# Fitting a nanobody to an aromatic helix and its neighboring strand

How does a binder cover a surface that is both greasy and charged? The site considered here, on the UPF0102 protein BQ09720 from Bartonella quintana, mixes aromatic rings with lysine and arginine along a helix, with a strand close by. Covering the rings shields nonpolar surface from water, but any polar group buried along with them needs a new hydrogen-bond partner.

Target sequence: MKKERRQKSFHRGVRAEKWAAWWLRFKWFHIAEIRFKTKCGEIDLIARRGNLVLIVEVKARSTLAEAMAAVSRMNERRIEAAADIWLARQKDRALLDVRFDLIAILPWRLPQHIPAFFTSDK

The binder is a 123-residue nanobody, with this starting sequence: EVQLLESGGGEVQPGGSLRLSCAASGFTLDDYLMSWYRQAPGKQREWVSTIGFFGITAYAESVKGRFTISRDNAKNTLYLQMSSLRAEDTAVYYCAKHGDYGSLGDPRAYDYWGQGTLVTVKP

Computed backbone of the complex, before any changes:
Amino acid sequence: MKKERRQKSFHRGVRAEKWAAWWLRFKWFHIAEIRFKTKCGEIDLIARRGNLVLIVEVKARSTLAEAMAAVSRMNERRIEAAADIWLARQKDRALLDVRFDLIAILPWRLPQHIPAFFTSDK
Amino acid sequence: EVQLLESGGGEVQPGGSLRLSCAASGFTLDDYLMSWYRQAPGKQREWVSTIGFFGITAYAESVKGRFTISRDNAKNTLYLQMSSLRAEDTAVYYCAKHGDYGSLGDPRAYDYWGQGTLVTVKP
């Protein structure tokens, strides 16, 4: 009862992207963007630590397998397009290493961070 | 209308303990990342500890095992329990509310600060 109530309250009123952003800050990432939208696509979170830039997709699902399955090839193309737009605005673009990550928000668990979930062709 | 009011500072002997409090108003404390920072004379503000919701915490290496951050959501109050205090812990201690962006260790990422409470550990 208490664990279920705390877990339910834990997710109540908090968007999955906010949860993932908090988790990344405990990993010492700087949160640069939340829900970065462009005409070509959108990115749930952009974070960086030094020259490492994370382009993050956030999925709230019942299981990790469902969260991983929720990322389609169309989503990947749109995320890559939006990432190119954001990167073009960065003065230090040439120094940046970009990685495309998944963060799964699962009930009763801390966020599950899957680094390099997909790789951009370029 | 956002306010953060620290209290509980004072003088203590080495090895002693203090509990700092930070009463928050104008926002719900549990909805944000909250941190303690400290500033020794002539030094820059230094990150001490952060608490998020559901009890997730992080600590500076220099205070791990000696300091405990906590909160009471019913009183909307943040705490820092300090034990095994040392002379190098002497500083003004601040509580601060993190904004939506940036990192935990960057003071510029915090949008509200308290006035501070002085902790002096006598040599």
């Amino acid at each position: 009862m208490k664990k279920e109530r705390r877990q339910k309250s834990f997710h109540r009123g908090v968007r999955a992207e906010k949860w993932a952003a908090w988790w990344l800050r405990f990993k010492w990432f700087h949160i640069a963007e939340i829900r970065f939208k462009t005409k070509c696509g959108e990115i749930d979170l952009i974070a960086r630590r030094g020259n490492l830039v994370l382009i993050v997709e956030v999925k709230a699902r019942s299981t990790l397998a469902e969260a991983m399955a929720a990322v389609s090839r169309m989503n990947e193309r749109r995320i890559e397009a939006a990432a190119d737009i954001w990167l073009a605005r960065q003065k230090d673009r040439a120094l940046l290493d970009v990685r495309f990550d998944l963060i799964a928000i699962l009930p009763w668990r801390l966020p599950q961070h899957i680094p390099a979930f997909f790789t951009s062709d370029k | 209308e956002v306010q953060l009011l620290e209290s509980g500072g004072g003088e203590v002997q080495p090895g002693g303990s203090l509990r700092l409090s930070c009463a928050a108003s104008g926002f719900t404390l549990d909805d944000y990342l909250m941190s303690w920072y400290r500033q020794a004379p002539g030094k820059q503000r230094e990150w001490v500890s952060t608490i998020g919701f559901f009890g997730i915490t992080a600590y500076a290496e220099s205070v791990k095992g000696r300091f405990t951050i906590s909160r009471d959501n019913a009183k909307n109050t943040l705490y820092l329990q300090m034990s095994s205090l040392r002379a190098e812990d002497t500083a003004v201690y601040y509580c601060a509310k993190h904004g939506d962006y940036g990192s935990l260790g960057d003071p510029r990422a915090y949008d509200y600060w308290g006035q501070g409470t002085l902790v002096t550990v006598k040599p």

Numbering runs sequentially along each chain, not by an antibody scheme. All structures and binding effects here are computed, not measured. Each mutant is made from the best design so far, called the working design.

## CDR3 at the target's arginine

Against the starting design, D100E is predicted to leave the nanobody an essentially unchanged binder. Asp100, in CDR3, only grazes target Arg25, Ile31 and Ile34. Glu100 makes a backbone hydrogen bond to Arg25, and binder Phe54 gains contacts with target Arg109 and Pro111. These additions bring no evident benefit, and Asp100 stays.

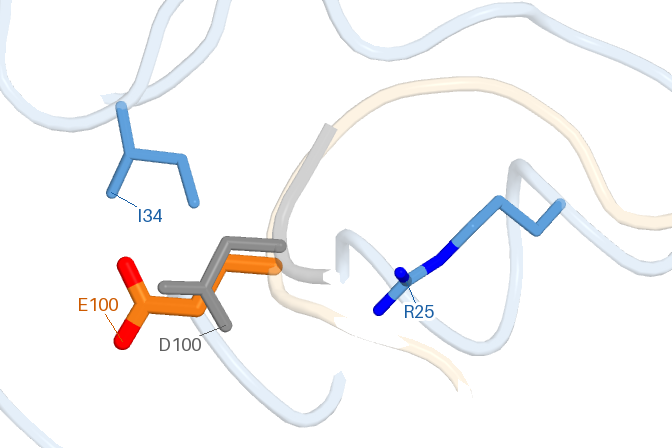
D100E with target Arg25 and Ile34, showing the old side chain in gray, the new one in orange and target residues in blue. In every panel, a dashed line is a polar contact in that particular model; only those that persist from model to model count as bonds in the text.

If H98L goes ahead, the working design is expected to be outperformed as a binder. His98, in CDR3, lies against target Arg25 and hydrogen-bonds to it. Leucine keeps only the packing, while binder Tyr101 and Gly102 gain backbone hydrogen bonds to that arginine. A nonpolar neighbor may suit the arginine's hydrocarbon stem and leave its charged tip to the loop backbone. Leu98 is carried forward.

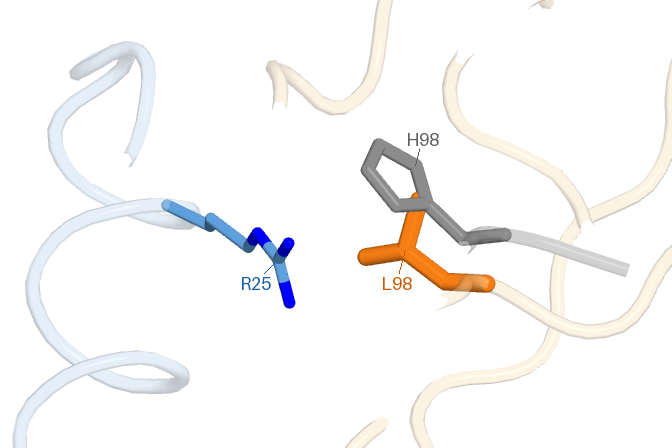
H98L beside target Arg25.

## CDR1 and CDR2 along the helix

The prediction for L29I is that binding is flat. Neither leucine nor isoleucine at this CDR1 position makes lasting contact with the target, which may explain why the swap matters little. Binder Asp31 and Phe53 gain contacts with target Val14, and binder Tyr32 with target Lys18, to no clear effect. Leu29 remains.

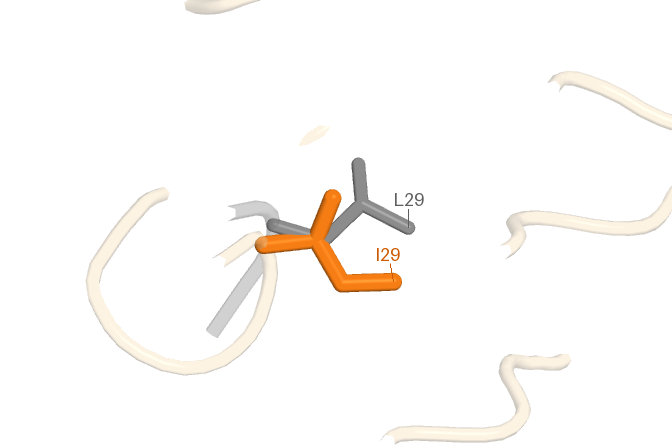
L29I, with no target residue near enough to draw.

What happens to predicted binding with F54P is that it goes up. Phe54, in CDR2, rests on target Trp19 and Leu110, whereas proline has no persistent target contact in this mutant. The contacts therefore do not explain the gain. Proline restricts backbone rotation and may favor a useful loop shape. Pro54 joins Leu98 in the working design.

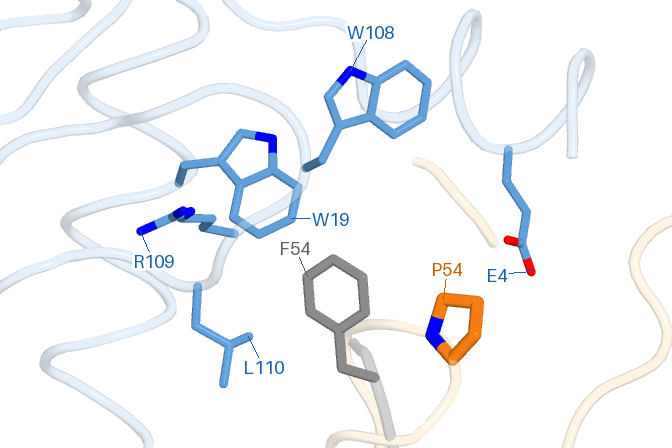
F54P with target Glu4, Trp19, Trp108, Arg109 and Leu110.

## The center of the helical face

G99Y is predicted to weaken binding to the target greatly. Both glycine and tyrosine at this CDR3 position make a backbone hydrogen bond to target Arg25. Binder Phe53 gains contact with target Phe26, but binder Asp31 loses its backbone hydrogen bond to target Lys18. That exchange hardly accounts for so large a drop, so the loop may need glycine's small size or flexibility. Gly99 stays.

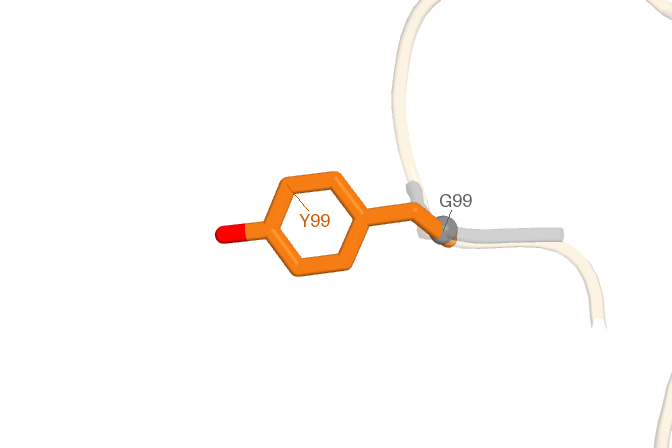
G99Y, with no target residue within drawing distance.

According to the prediction, G52Q makes the binder far worse at holding the target. Gly52, in CDR2, just brushes target Trp22 and Phe26, while glutamine presses against both and against Trp19. Although other contacts also appear, binder Phe53 leaves target Trp22, binder Tyr101 leaves target Ala32, and the bond from binder Asp31 to target Lys18 breaks. The added side chain probably displaces its neighbors, and Gly52 is retained.

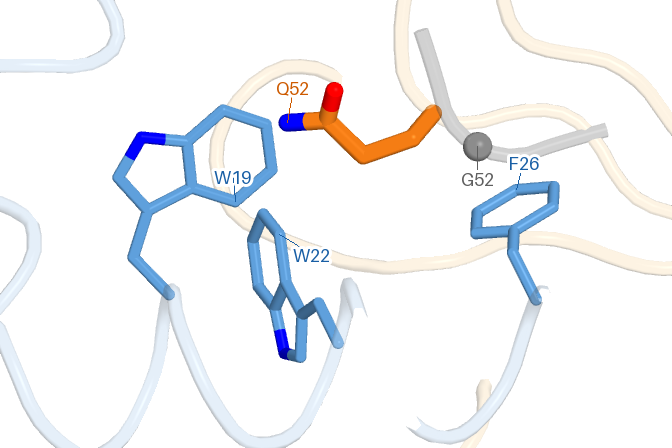
G52Q with target Trp19, Trp22 and Phe26.

Against the working design, T50D is predicted to leave the nanobody a far poorer binder. Thr50, in CDR2, sits against target Phe26. The mutant cannot be placed reliably on the target, so its contacts are unknown. A plausible cause is the cost of stripping water from a carboxylate beside a nonpolar ring. Thr50 stays.

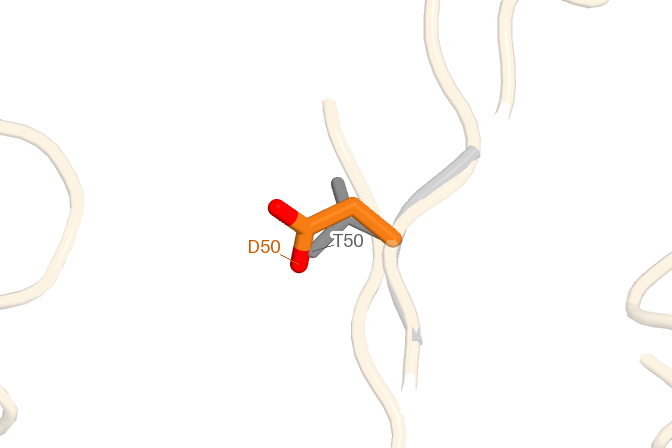
T50D, with the old binder laid onto the new pose and no target residue close enough to draw.

## The target's loop and strand

If G105Y goes ahead, the working design is expected to remain much the better binder. Gly105, in CDR3, scarcely reaches target Trp28. Tyrosine packs against that ring, but binder Leu104 loses it, and binder Ser103 and Leu33 lose target His30 and Arg25, respectively. The new ring seems to disrupt existing packing, and contacts gained at target Gln7 and Phe10 do not compensate. Gly105 is kept.

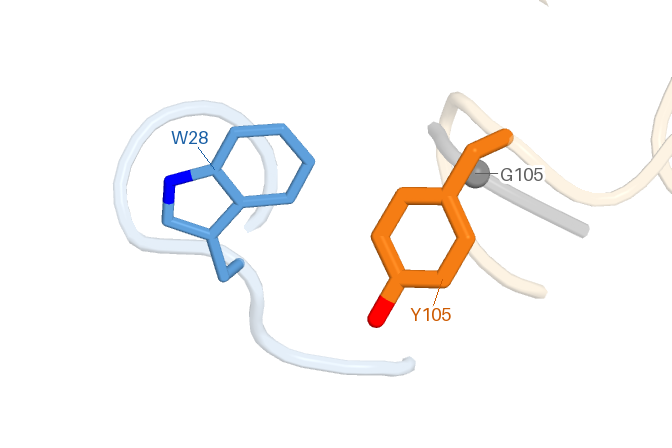
G105Y beside target Trp28.

The computed call for Y101G is that binding is down. Tyr101, in CDR3, lies across target Ile31, Ala32, Glu33 and Ile34. Glycine preserves the backbone hydrogen bond to target Arg25 but gives up all this packing. The broad side chain thus appears useful for covering the strand, and it stays.

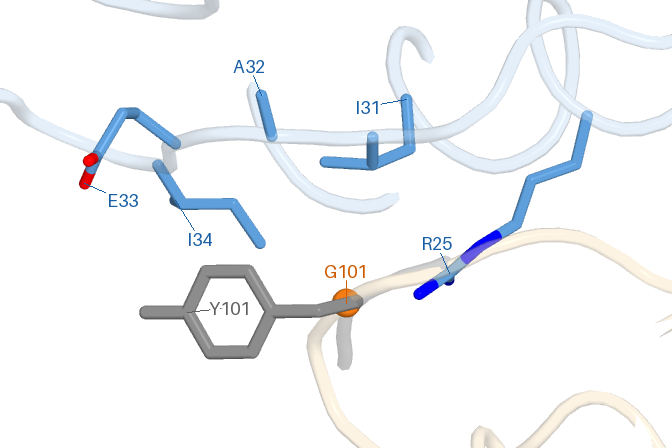
Y101G with target Arg25, Ile31, Ala32, Glu33 and Ile34.

## CDR1 and CDR2 around the aromatic patch

With A58I, what happens to modelled binding is that it goes down. Both side chains at this CDR2 position touch target Phe26, but with isoleucine present, binder Thr50 no longer does. The branched side chain may crowd a ring that several binder residues share. New contacts at target Arg6, Ser9 and Phe10 do not rescue the mutant, so Ala58 remains.

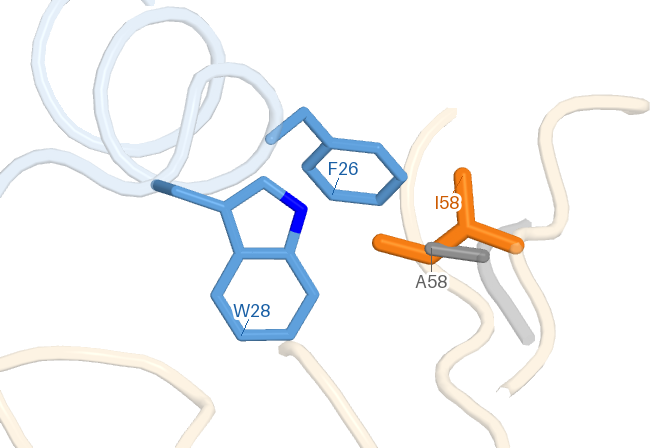
A58I with target Phe26 and Trp28.

L33M slightly strengthens predicted binding to the target. Methionine at this CDR1 position touches the same target residues as leucine: Trp22, Arg25 and Phe26. Binder Phe53 also gains contact with Phe26. An unbranched, flexible side chain may fit a little more easily among these large groups. Met33 enters the working design.

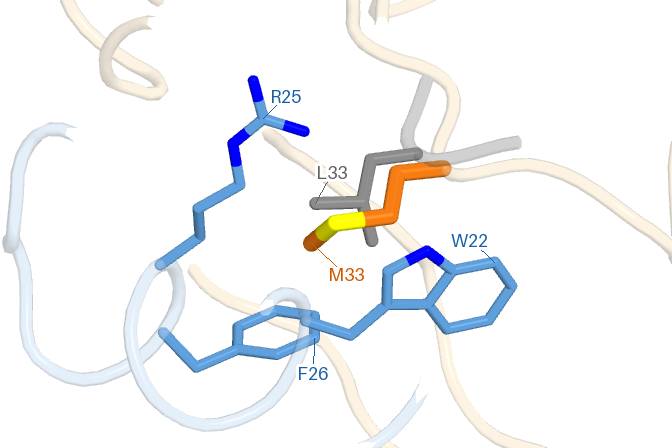
L33M with target Trp22, Arg25 and Phe26.

According to the prediction, Y32V makes the binder worse at holding the target. Both residues at this CDR1 position only skim target Trp22, so the effect looks indirect. Binder Phe53 gains target Val14 but loses Trp19, Trp23 and Phe26. Other gains, including a salt bridge from binder Asp31 to target Lys18, fall short. Tyr32 may help position the neighboring loop, and it is retained.

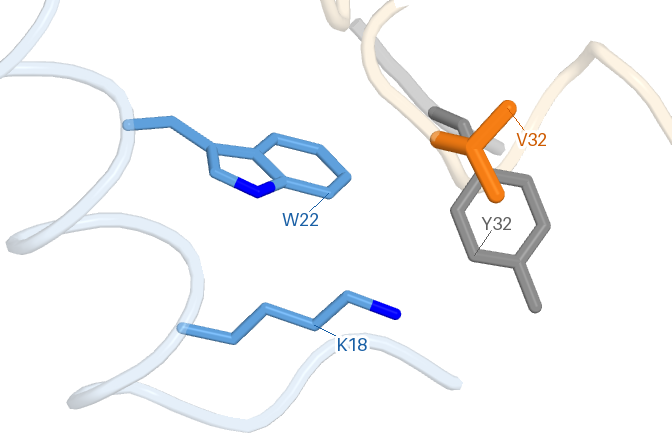
Y32V with target Lys18 and Trp22.

Against the working design, the reversion P54F is predicted to leave a poorer binder. Pro54 now touches target Arg6, while phenylalanine reaches target Phe10, Trp19 and Leu110. Binder Asp30 gains hydrogen bonds to target His11, but binder Phe53 loses target Trp23 and Phe26, and binder Asp31 loses its bond to target Lys18. Proline may therefore help by seating its neighbor Phe53, and it stays.

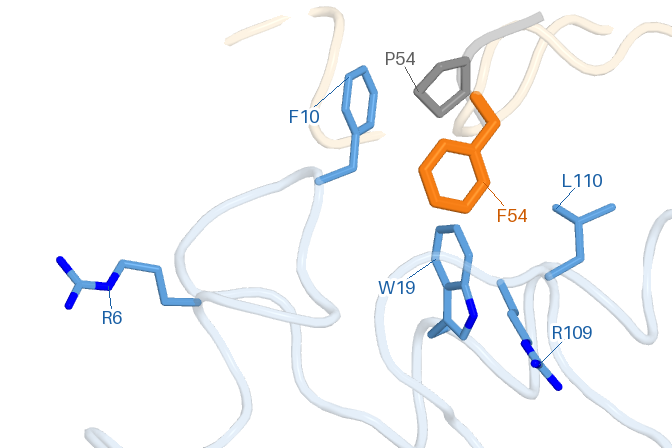
P54F with target Arg6, Phe10, Trp19, Arg109 and Leu110.

If P54L goes ahead, the working design is predicted to be the better binder by far. Leucine trades target Arg6 for Gln7 and Trp19. Binder Phe53 again loses target Trp23, binder Asp31 loses target Lys18, and binder Met33 loses target Arg25. Leucine is smaller than phenylalanine yet fares worse, so bulk alone is no explanation. Both mutations remove proline's backbone constraint, which may be what matters. Pro54 is kept.

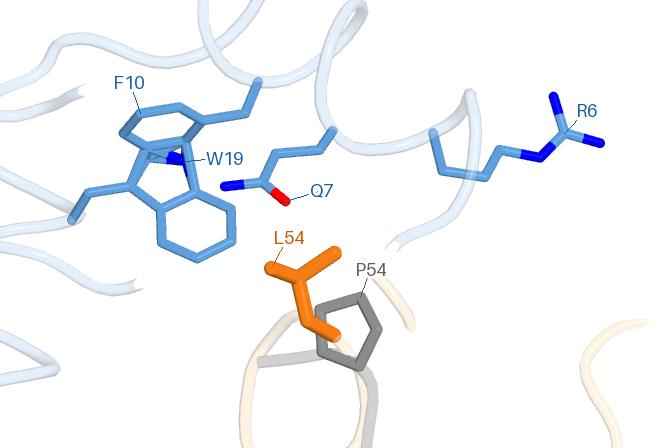
P54L with target Arg6, Gln7, Phe10 and Trp19.

## CDR3 between helix and strand

The call for L104V is that predicted binding is down. Leu104, in CDR3, spans target Arg25, Phe26 and Trp28. Valine misses Phe26, and binder Phe53 also loses target Trp23 and Phe26. Both side chains are hydrophobic, so leucine's longer reach probably makes the difference. Leu104 remains.

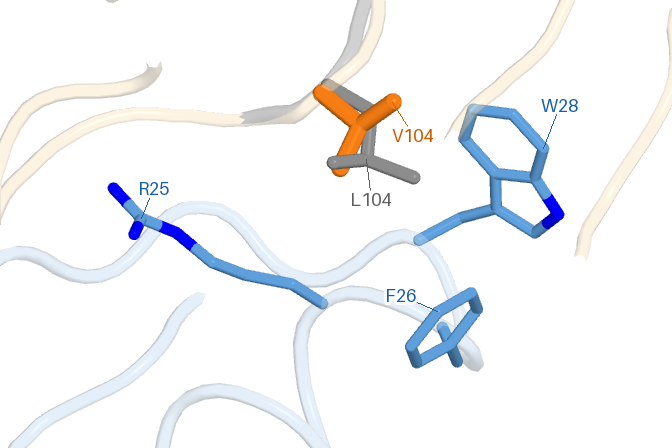
L104V with target Arg25, Phe26 and Trp28.

What happens to computed binding with G102M is that it falls sharply. Gly102, in CDR3, uses its backbone to hydrogen-bond to target Arg25 and to the backbone of target Ile31. No trustworthy bound arrangement emerges for the mutant. A side chain may prevent the two backbones from approaching so closely, and Gly102 stays.

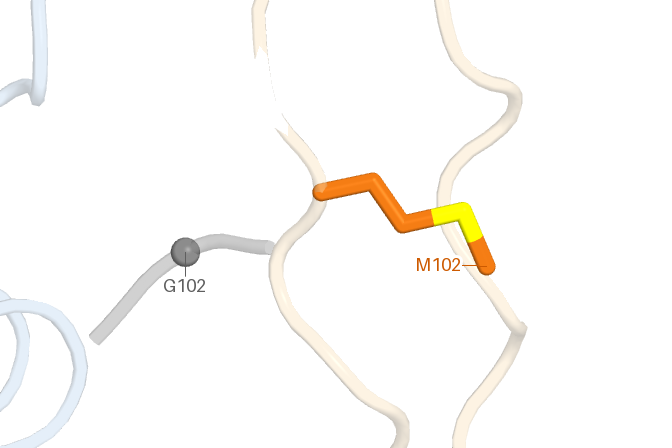
G102M, with the old binder overlaid on the new pose and no target residue near enough to draw.

## The whole interface

The best design carries H98L, F54P and L33M. It is predicted to bind far better than the starting nanobody, with moderate confidence in the modelled interface.

Final sequence: EVQLLESGGGEVQPGGSLRLSCAASGFTLDDYMMSWYRQAPGKQREWVSTIGFPGITAYAESVKGRFTISRDNAKNTLYLQMSSLRAEDTAVYYCAKLGDYGSLGDPRAYDYWGQGTLVTVKP

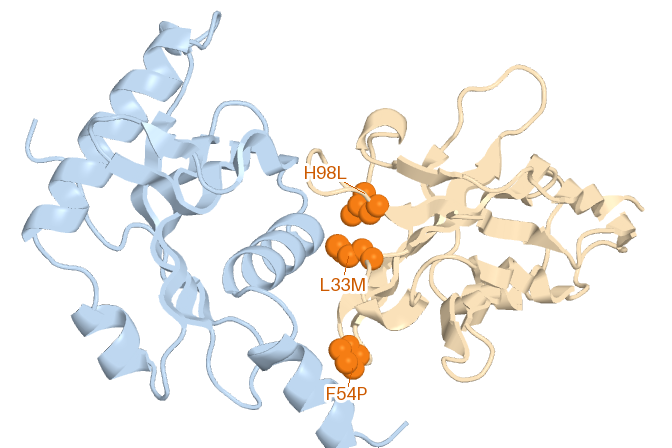
The final complex, with the target in pale blue, the binder in pale orange and the mutated side chains as orange spheres.

At target Arg25, the predictions favor nonpolar packing from binder Leu98 and backbone hydrogen bonds from binder residues 99 to 102. Along the target's strand, they favor a broad side chain, as in binder Tyr101, next to a glycine at 102 that bonds backbone to backbone.

On the target's aromatic patch, they favor hydrophobic side chains that fit together. Binder Phe53 covers target Trp19, Trp22, Trp23 and Phe26, apparently helped by a rigid Pro54 and by Tyr32. The binder's flexible Met33, uncharged Thr50, nonpolar Ile56 and small Ala58 share target Phe26, while binder Leu104 is long enough to bridge that ring and target Trp28.

The predictions argue against large residues at binder glycines 52, 99, 102 and 105, a negative charge at 50, extra bulk at 58, phenylalanine or leucine at 54, and smaller side chains at 32, 101 and 104. They generally disfavor a new contact that comes at the expense of the packing around it.